User: A tryptophan on a helix, with a histidine and two prolines nearby, stands out at this site on thymocyte nuclear protein 1. How does a 65-residue minibinder meet that surface?

Target sequence: MRVVCVCFQEMKFSIDDLAAAPNQTSCWDGVRNYQARNMMRDKMKAGDLGFFYHSSCPEPGIVGIVKVTKESYPDHSSWNKSSGHFDPRSVPESPIWFMVDVQLVRRLSRLISLHELKGYSDELQGLRLIARGSRLSIQPVAPDHWHRILALE

Starting binder: LSEDISNMSADELQRFLKANGYKIYVAEASFKQRLRGFAPYSAWYKGEQYDFKTLKDLKAFVKSL

The two are predicted to dock like this:
């Protein structure tokens, strides 16, 4: 089972928005980084777990756990000229961008802030989430790191 | 297209269309996308986007092709 961290801008799509969605499930569209696209297209599988991470907010951090419920399919927002995610190079016959669906598994009992996570840099060596300047939309989390982070809850 | 599509979800319809070689893509907007003002349903056919308020309307469009 692969473990990931999925990063959402809290002002645009929060854990509360996900919890309010039908079946607590929504697409993860708008990814425009090739490395992240390749992870979604080629490696993420249904049943994979992830941290729901709030970014671009007063206290960024992990607030919940999600599960991949639908494996990669074309991100059709890339074909929608009014979407804010339009890419004229992507067409339905040859899609460039992909998305997955995620479902809320649970909220954490508390926020595990980015600030707190950086205080565990030795235990979390190599975790890209805490790397300087990181604002990645999707990133892998090693099983070791997954369990150590959950132990902070 | 046959009456078989009358009971399909948008996702099922898309898989059906792909499996049978039809050159059209259909989709339902996710909850996240609806918050950003996407139409509930869309189709992409021959380089054009068509938006629909209901699944019934999407299916009627597909049947008309």
């Amino acid at each position: 089972m692969r473990v990931v961290c999925v990063c959402f801008q809290e002002m645009k799509f929060s854990i509360d928005d996900l919890a309010a969605a039908p079946n607590q499930t929504s697409c993860w569209d708008g990814v425009r980084n090739y490395q992240a696209r390749n992870m979604m297209r080629d490696k993420m599988k249904a049943g994979d777990l992830g941290f729901f991470y709030h970014s671009s907010c007063p206290e960024p951090g992990i607030v919940g756990i999600v599960k991949v419920t639908k494996e990669s399919y074309p991100d059709h927002s890339s074909w929608n000229k009014s979407s804010g995610h339009f890419d004229p190079r992507s067409v339905p016959e040859s899609p460039i961008w992909f998305m997955v669906d995620v479902q809320l598994v649970r909220r954490l009992s508390r926020l595990i802030s980015l600030h707190e996570l950086k205080g565990y840099s030795d235990e979390l060596q190599g975790l890209r989430l805490i790397a300087r300047g990181s604002r990645l939309s999707i990133q892998p989390v090693a099983p070791d790191h997954w369990h150590r982070i959950l132990a902070l809850e | 297209l046959s009456e078989d599509i009358s009971n399909m979800s948008a996702d099922e319809l898309q898989r059906f269309l792909k499996a049978n070689g039809y050159k059209i893509y259909v989709a339902e907007a996710s909850f996240k996308q609806r918050l950003r003002g996407f139409a509930p349903y869309s189709a992409w056919y021959k380089g054009e986007q068509y938006d629909f308020k209901t699944l019934k309307d999407l299916k009627a469009f597909v049947k008309s092709l």

Model: All structures and binding changes here are computed predictions, unconfirmed by measurement. On the binder's strands, Tyr25 and Trp44 rest against that tryptophan, target Trp79, while Ala27 meets target His76. The binder's second helix covers another patch, with Phe31 on target Ala21 and Pro22, and Lys32, Gln33 and Arg36 around target Asp29. Each step mutates the incumbent, the best binder so far.

User: Does Y25F improve affinity for the target?

Model: No, predicted affinity drops. Binder Tyr25, on the first strand, lies against target Pro74 and Trp79, whereas phenylalanine meets target Pro92. Only the hydroxyl is removed, so it may help position the ring. Tyrosine stays.

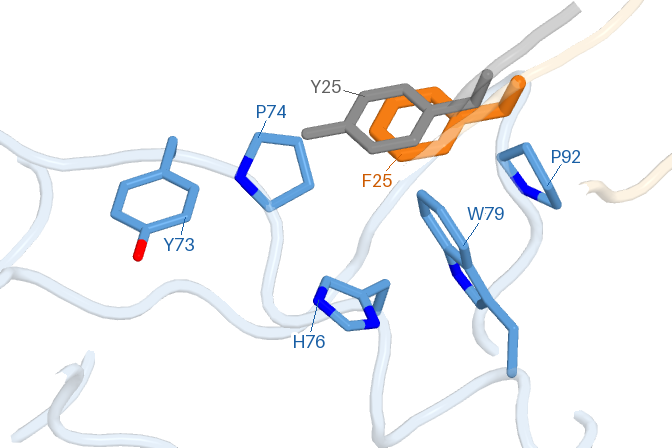
Y25F, with the old side chain in gray, the new one in orange, and target residues including Pro74, Trp79 and Pro92 in blue. These views use one predicted model apiece and draw its polar contacts as dashes; the discussion ignores those that don't recur across predictions.

User: Is Y25Q favourable or unfavourable for binding?

Model: Strongly unfavourable, by prediction. The glutamine variant has no reliable modelled placement, so its contacts cannot be described. A flexible amide probably makes a poor substitute for a broad ring against target Pro74 and Trp79. The starting design remains the incumbent.

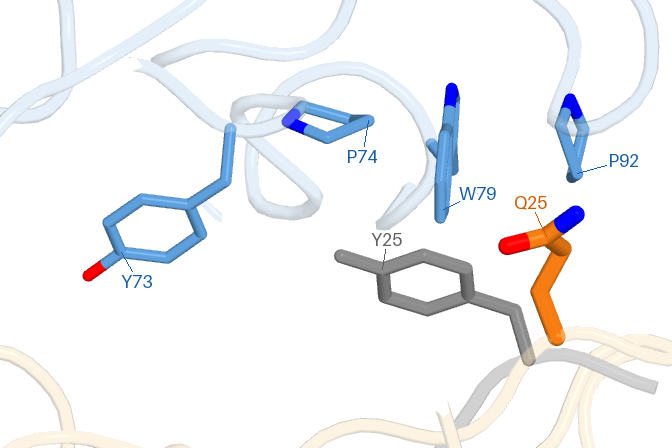
Y25Q beside target Tyr73, Pro74, Trp79 and Pro92.

User: Can F31Y be regarded as beneficial for engaging the target?

Model: Yes, it is predicted to be beneficial. In the binder's second helix, Phe31 touches target Ala21 and Pro22, and tyrosine keeps both while reaching target Ala20. The hydroxyl lengthens the side chain without sacrificing its flat face, which plausibly lets it cover this patch more fully. F31Y is carried forward.

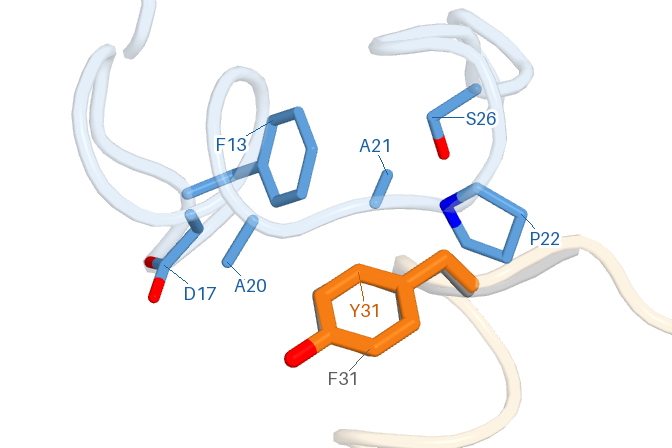
F31Y near target Phe13, Ala20, Ala21 and Pro22.

User: Describe the change in predicted affinity from R36K.

Model: Predicted affinity falls. Binder Arg36, in the second helix, hydrogen-bonds to target His85 in the incumbent. Lysine keeps both that bond and the positive charge, so the contacts leave the loss unexplained. Arginine stays.

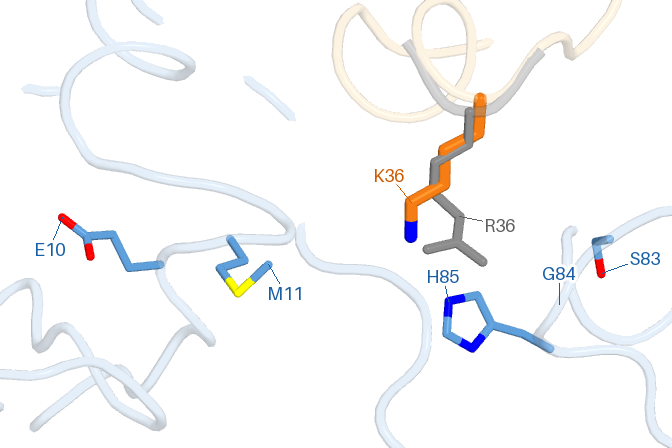
R36K near target Ser83, Gly84 and His85.

User: Is the variant with A27V and L35M better, worse or the same as the incumbent?

Model: About the same in predicted binding. Valine on the binder's first strand touches target His76, as alanine does. In the second helix, Leu35 only grazes target Phe13, while methionine settles against it and target Asp17. Binder Tyr31 also gains contact with target Phe13, and binder Gln33 a hydrogen bond to target His76. The added contacts bring no net benefit, and neither mutation is kept.

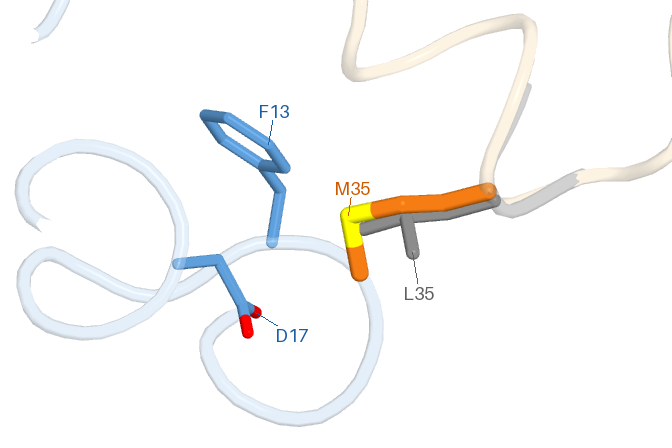
L35M beside target Phe13 and Asp17.

User: Does F38L improve affinity?

Model: Yes, computed affinity improves. This binder loop residue goes from touching target Ser77 and Ser83 to touching Asn80 and Ser83. Binder Trp44 gains a hydrogen bond to the backbone of target Trp79, and binder Tyr25 trades target Pro74 and Trp79 for Pro92 and Glu93. The smaller leucine may fit this polar edge more easily and let the neighbouring strands resettle. F38L joins the incumbent.

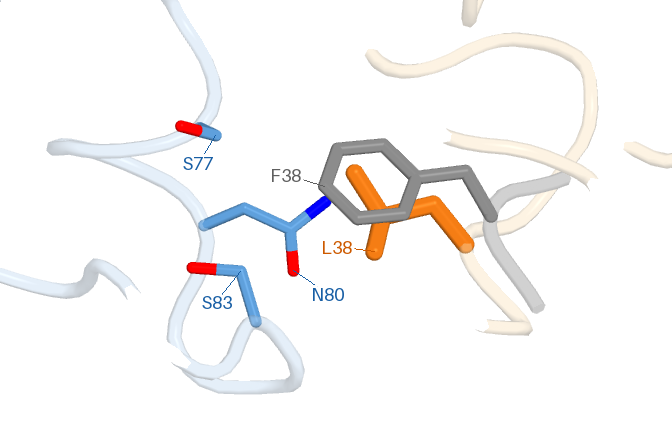
F38L with target Ser77, Asn80 and Ser83.

User: State whether L38V with S42N is favourable or unfavourable.

Model: Unfavourable, the prediction says. Valine in the binder's loop keeps target Ser83 but loses Asn80, which binder position 42, on the second strand, only brushes as either serine or asparagine. Binder Trp44 loses its bond to the target backbone, and binder Tyr25 returns to target Pro74 and Trp79. Valine may be too short, though the two mutations are not separated. Both are dropped.

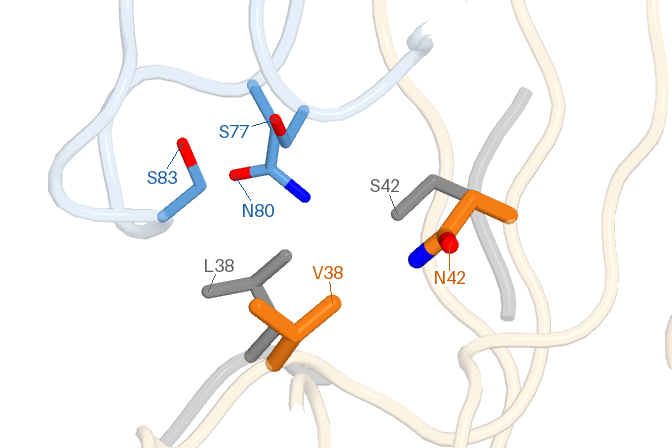
L38V and S42N near target Ser77, Asn80 and Ser83.

User: With binder Leu38 in place, is R36K beneficial?

Model: No, it is predicted to be inconsequential. Here binder Arg36 has a salt bridge to target Asp29 and a hydrogen bond to target His85, and lysine scarcely reaches either. The contacts do not explain why losing these costs so little. The incumbent keeps arginine.

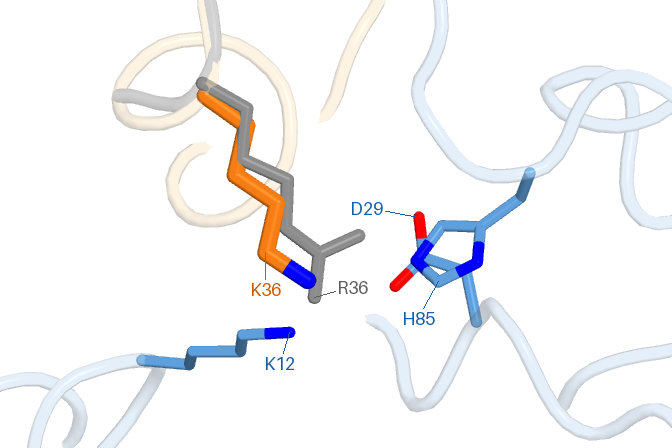
R36K with target Lys12, Asp29 and His85.

User: How does predicted affinity change with K32S and Q49H together?

Model: Predicted affinity rises. In the binder's second helix, Ser32 gives up lysine's salt bridge to target Asp29, stays against target Phe13, and hydrogen-bonds to target Ser26 and the backbone of Cys27. On the third strand, His49 still touches target Asn80 but lacks glutamine's hydrogen bonds to it and to the backbone of target Lys81.

Elsewhere, binder Ser30 gains a hydrogen bond to target Ser26, binder Tyr25 moves back to target Pro74 and Trp79, and binder Arg36 loses its bond to target His85. A small hydroxyl side chain may permit close polar pairing with the target strand, but neither mutation can be credited alone. Both are carried forward.

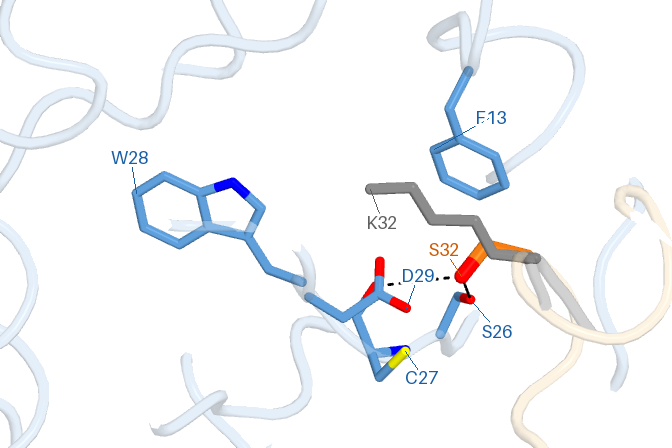
K32S beside target Phe13, Ser26, Cys27 and Asp29.

User: On this incumbent, is R36K better, worse or the same?

Model: Worse, as modelled. Lysine preserves arginine's salt bridge to target Asp29, yet binder Ser30 loses its hydrogen bonds to target Ser26 and the Cys27 backbone. The cost may be indirect, and the differing results for this swap suggest that it depends on the surrounding residues. Arginine is retained.

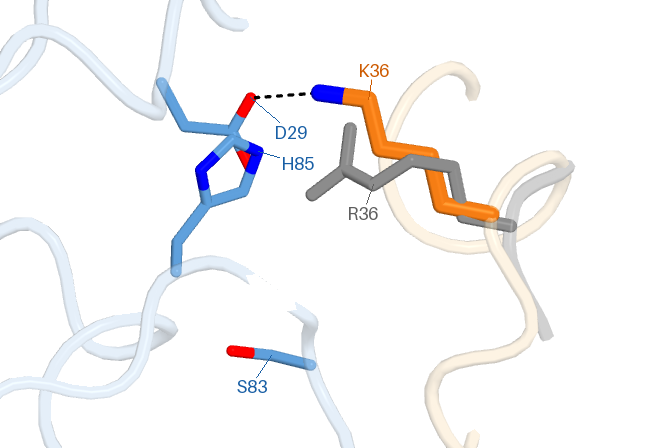
R36K near target Asp29, Ser83 and His85.

User: Does Y25M with E28Y improve affinity?

Model: No, predicted affinity drops sharply. Both lie on the binder's first strand. Methionine keeps target Trp79 but exchanges Pro74 for Pro92. Binder Glu28 hardly meets target His76, whereas Tyr28 hydrogen-bonds to target Lys70, and binder Ser30 gains packing against target Ser26. Losing the ring at position 25 is a plausible cause given Y25Q, although E28Y may contribute. Neither is kept.

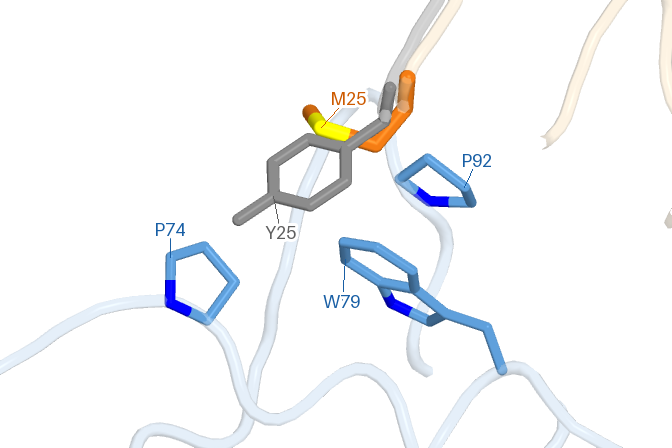
Y25M beside target Pro74, Trp79 and Pro92.

User: Is K63R favourable or unfavourable?

Model: Neither; it looks neutral in the prediction. Position 63 is on the binder's third helix, where neither lysine nor arginine makes lasting contact with the target. A swap that preserves charge away from the interface would be expected to matter little. The incumbent is unchanged.

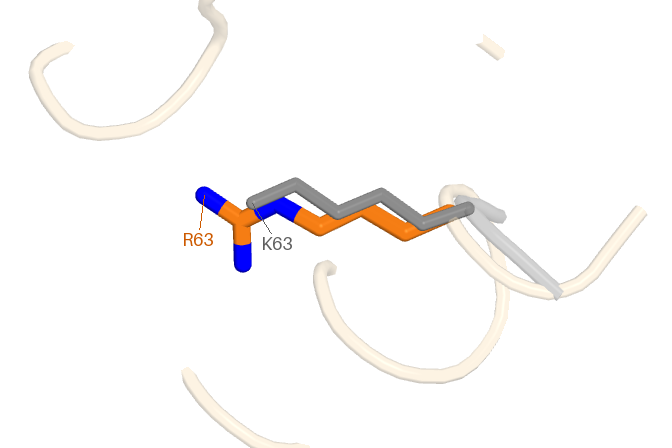
K63R, with no target residue close enough to be drawn.

User: Can A27L be regarded as beneficial?

Model: No, it is predicted to be severely detrimental. Binder Ala27 sets its methyl group against target His76, and with leucine no dependable bound arrangement emerges. Since valine is tolerated alongside L35M, there may be a little spare room on this part of the first strand, but too little for leucine. Alanine stays.

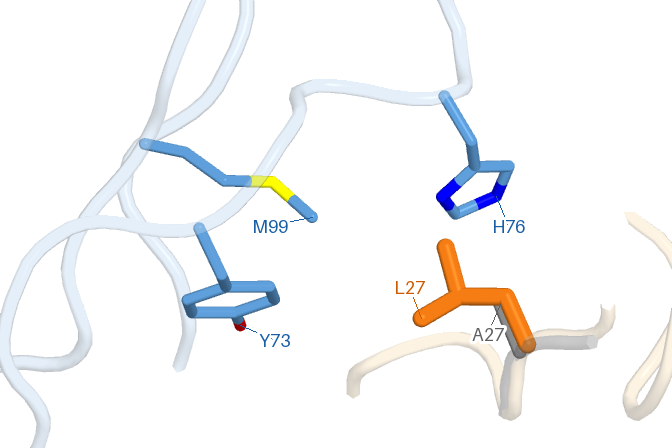
A27L near target Tyr73, His76 and Met99.

User: Describe what Y25P does to predicted affinity.

Model: Predicted affinity falls steeply. Proline touches target Pro92 in place of Pro74 and Trp79, and binder Ser30 loses its hydrogen bond to the backbone of target Cys27. Proline lacks both the aromatic ring and a backbone amide hydrogen, so it may distort the strand as well as reduce packing. It is not adopted.

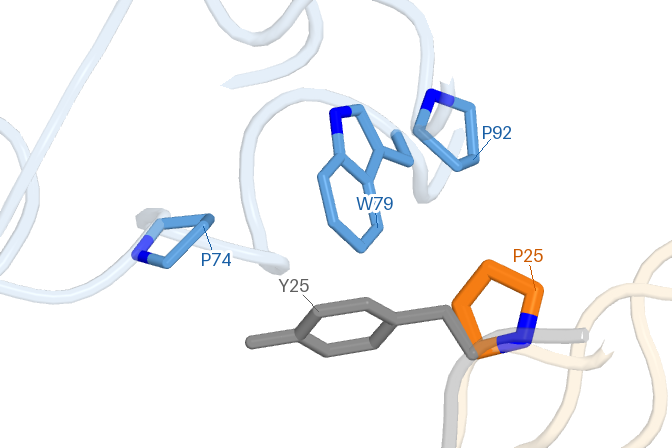
Y25P with target Pro74, Trp79 and Pro92.

User: Is Y31M better, worse or the same as the incumbent?

Model: Far worse in predicted binding. Binder Tyr31 now spans target Phe13, Ala20, Ala21 and Pro22, and methionine holds only the last two. Binder Ser30 also loses its hydrogen bonds to target Ser26 and Cys27, and binder Ser32 its backbone bond to target Ser26. The rigid ring may brace its neighbours against the target strand. Tyrosine stays.

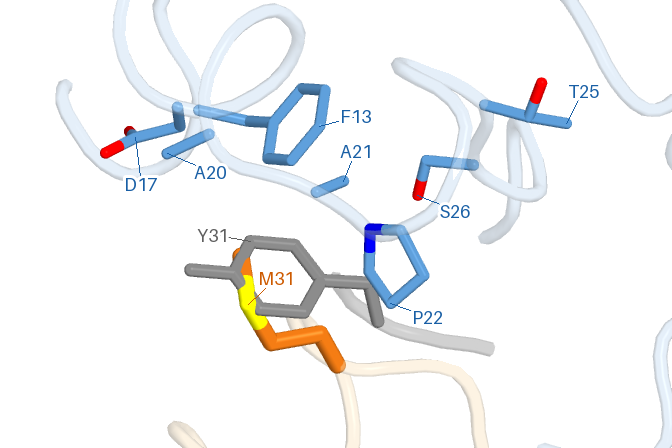
Y31M among target Phe13, Ala20, Ala21, Pro22 and Ser26.

User: Does A27D with Y31R improve affinity?

Model: No, computed affinity drops a long way. The variant cannot be placed on the target with any certainty. Aspartate brings charge to where binder Ala27 meets target His76, and arginine brings it to the largely nonpolar patch under binder Tyr31. Burying either charge could be costly, but their shares are unknown. Both are discarded.

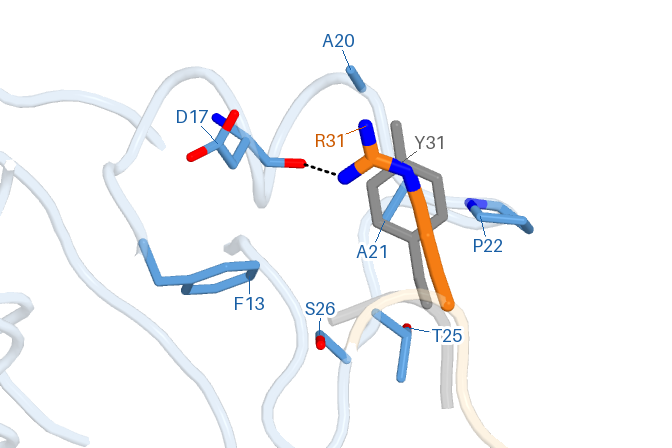
Y31R near target Phe13, Asp17, Ala20, Ala21 and Pro22.

User: State whether S30L with L35F is favourable or unfavourable.

Model: Very unfavourable, as computed. Leucine in the binder's loop lies against target Ser26 and Cys27 but cannot make serine's hydrogen bonds to them. In the second helix, Leu35 touches target Phe13 and Asp17 in this incumbent, and phenylalanine retains only Asp17. Binder Gln33 gains a hydrogen bond to target His76. The missing hydroxyl, the bulkier ring or both could be responsible, and the incumbent stands.

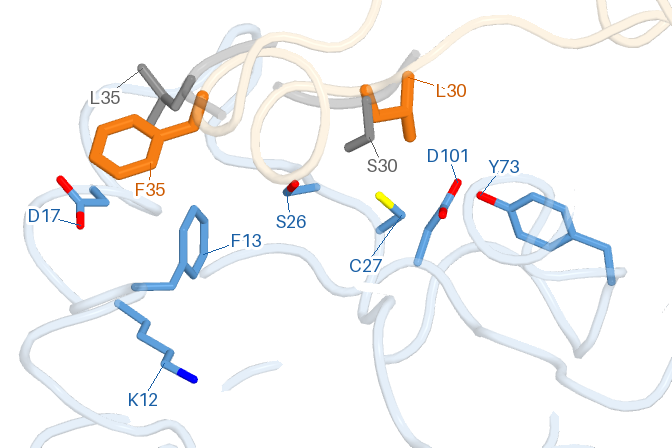
S30L and L35F with target Phe13, Asp17, Ser26 and Cys27.

User: Is Y31L with L38I beneficial for engaging the target?

Model: No, the pair is predicted to be highly detrimental. Binder Leu31 keeps target Ala21 and Pro22 but loses Phe13 and Ala20, and binder Ser30 and Ser32 lose the same hydrogen bonds as with Y31M. Isoleucine in the binder's loop touches target Ser83 just as Leu38 does. The resemblance to Y31M points toward the missing ring, without clearing L38I. Neither is kept.

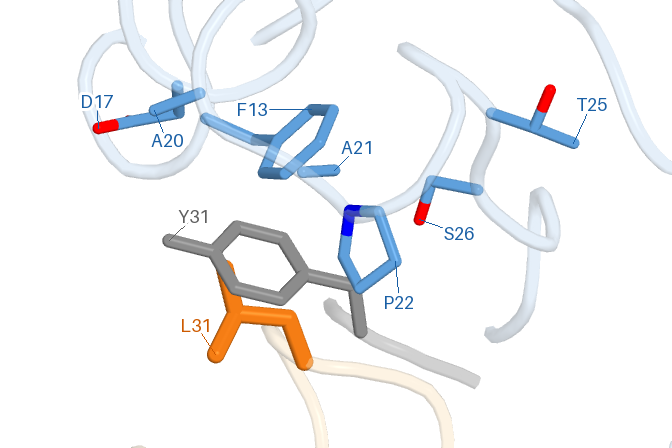
Y31L beside target Phe13, Ala20, Ala21 and Pro22.

User: What change in predicted affinity follows from A27E?

Model: Predicted affinity falls greatly. Alanine's contact with target His76 gives way to a complex too uncertain to interpret. Glutamate is long as well as charged, and the similar result with uncharged leucine suggests that crowding could be enough. Alanine remains.

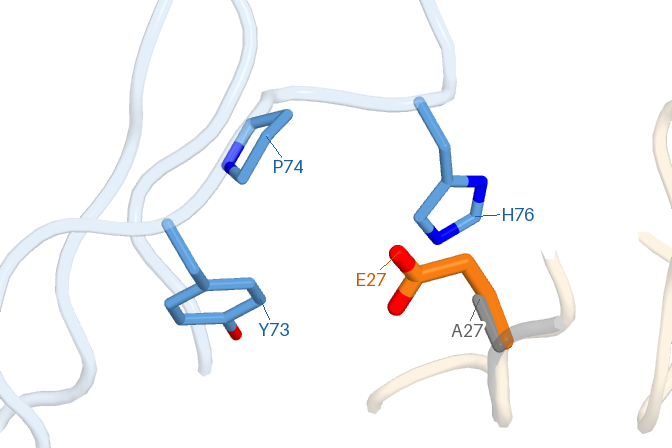
A27E near target Tyr73, Pro74 and His76.

User: Which design is best overall?

Model: The incumbent carrying F31Y, K32S, F38L and Q49H. It is predicted to bind far better than the starting design, and its interface is modelled with confidence.

Final binder: LSEDISNMSADELQRFLKANGYKIYVAEASYSQRLRGLAPYSAWYKGEHYDFKTLKDLKAFVKSL

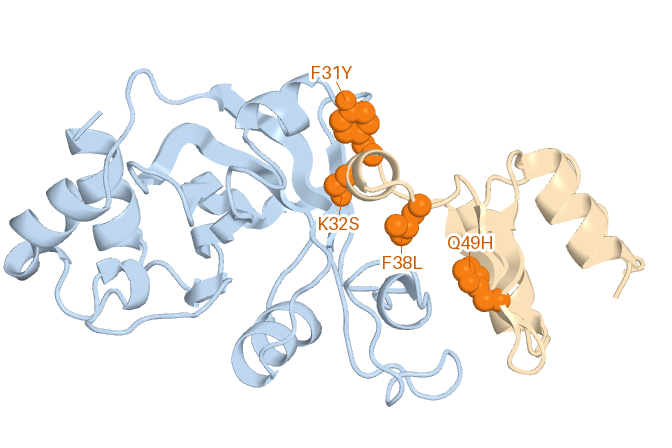
The whole final complex, with the target in pale blue, the binder in pale orange and the side chains that differ from the start as orange spheres.

User: What does this target want from a binder?

Model: The predictions favour two binder tyrosines: Tyr25 by target Pro74 and Trp79, and Tyr31 across target Phe13 and Ala20 to Pro22. Phenylalanine does less well at either position, and every variant lacking one of these rings fares far worse. Binder position 27 should stay small against target His76, avoiding long or acidic side chains.

Along target Ser26 and Cys27, the favoured design uses the small hydrogen-bonding binder residues Ser30 and Ser32, though neither is tested alone. Leucine is preferred to phenylalanine at binder position 38, beside target Ser83. Arginine is the safer choice at binder position 36, facing target Asp29, because lysine is at best neutral. Binder Asp11, Gln33 and Trp44 meet target Lys70, Asp29 and Trp79 respectively, but are never varied. Added bulk or contact does not by itself raise predicted affinity, which is highest with both tyrosines seated and short polar side chains against the target strand.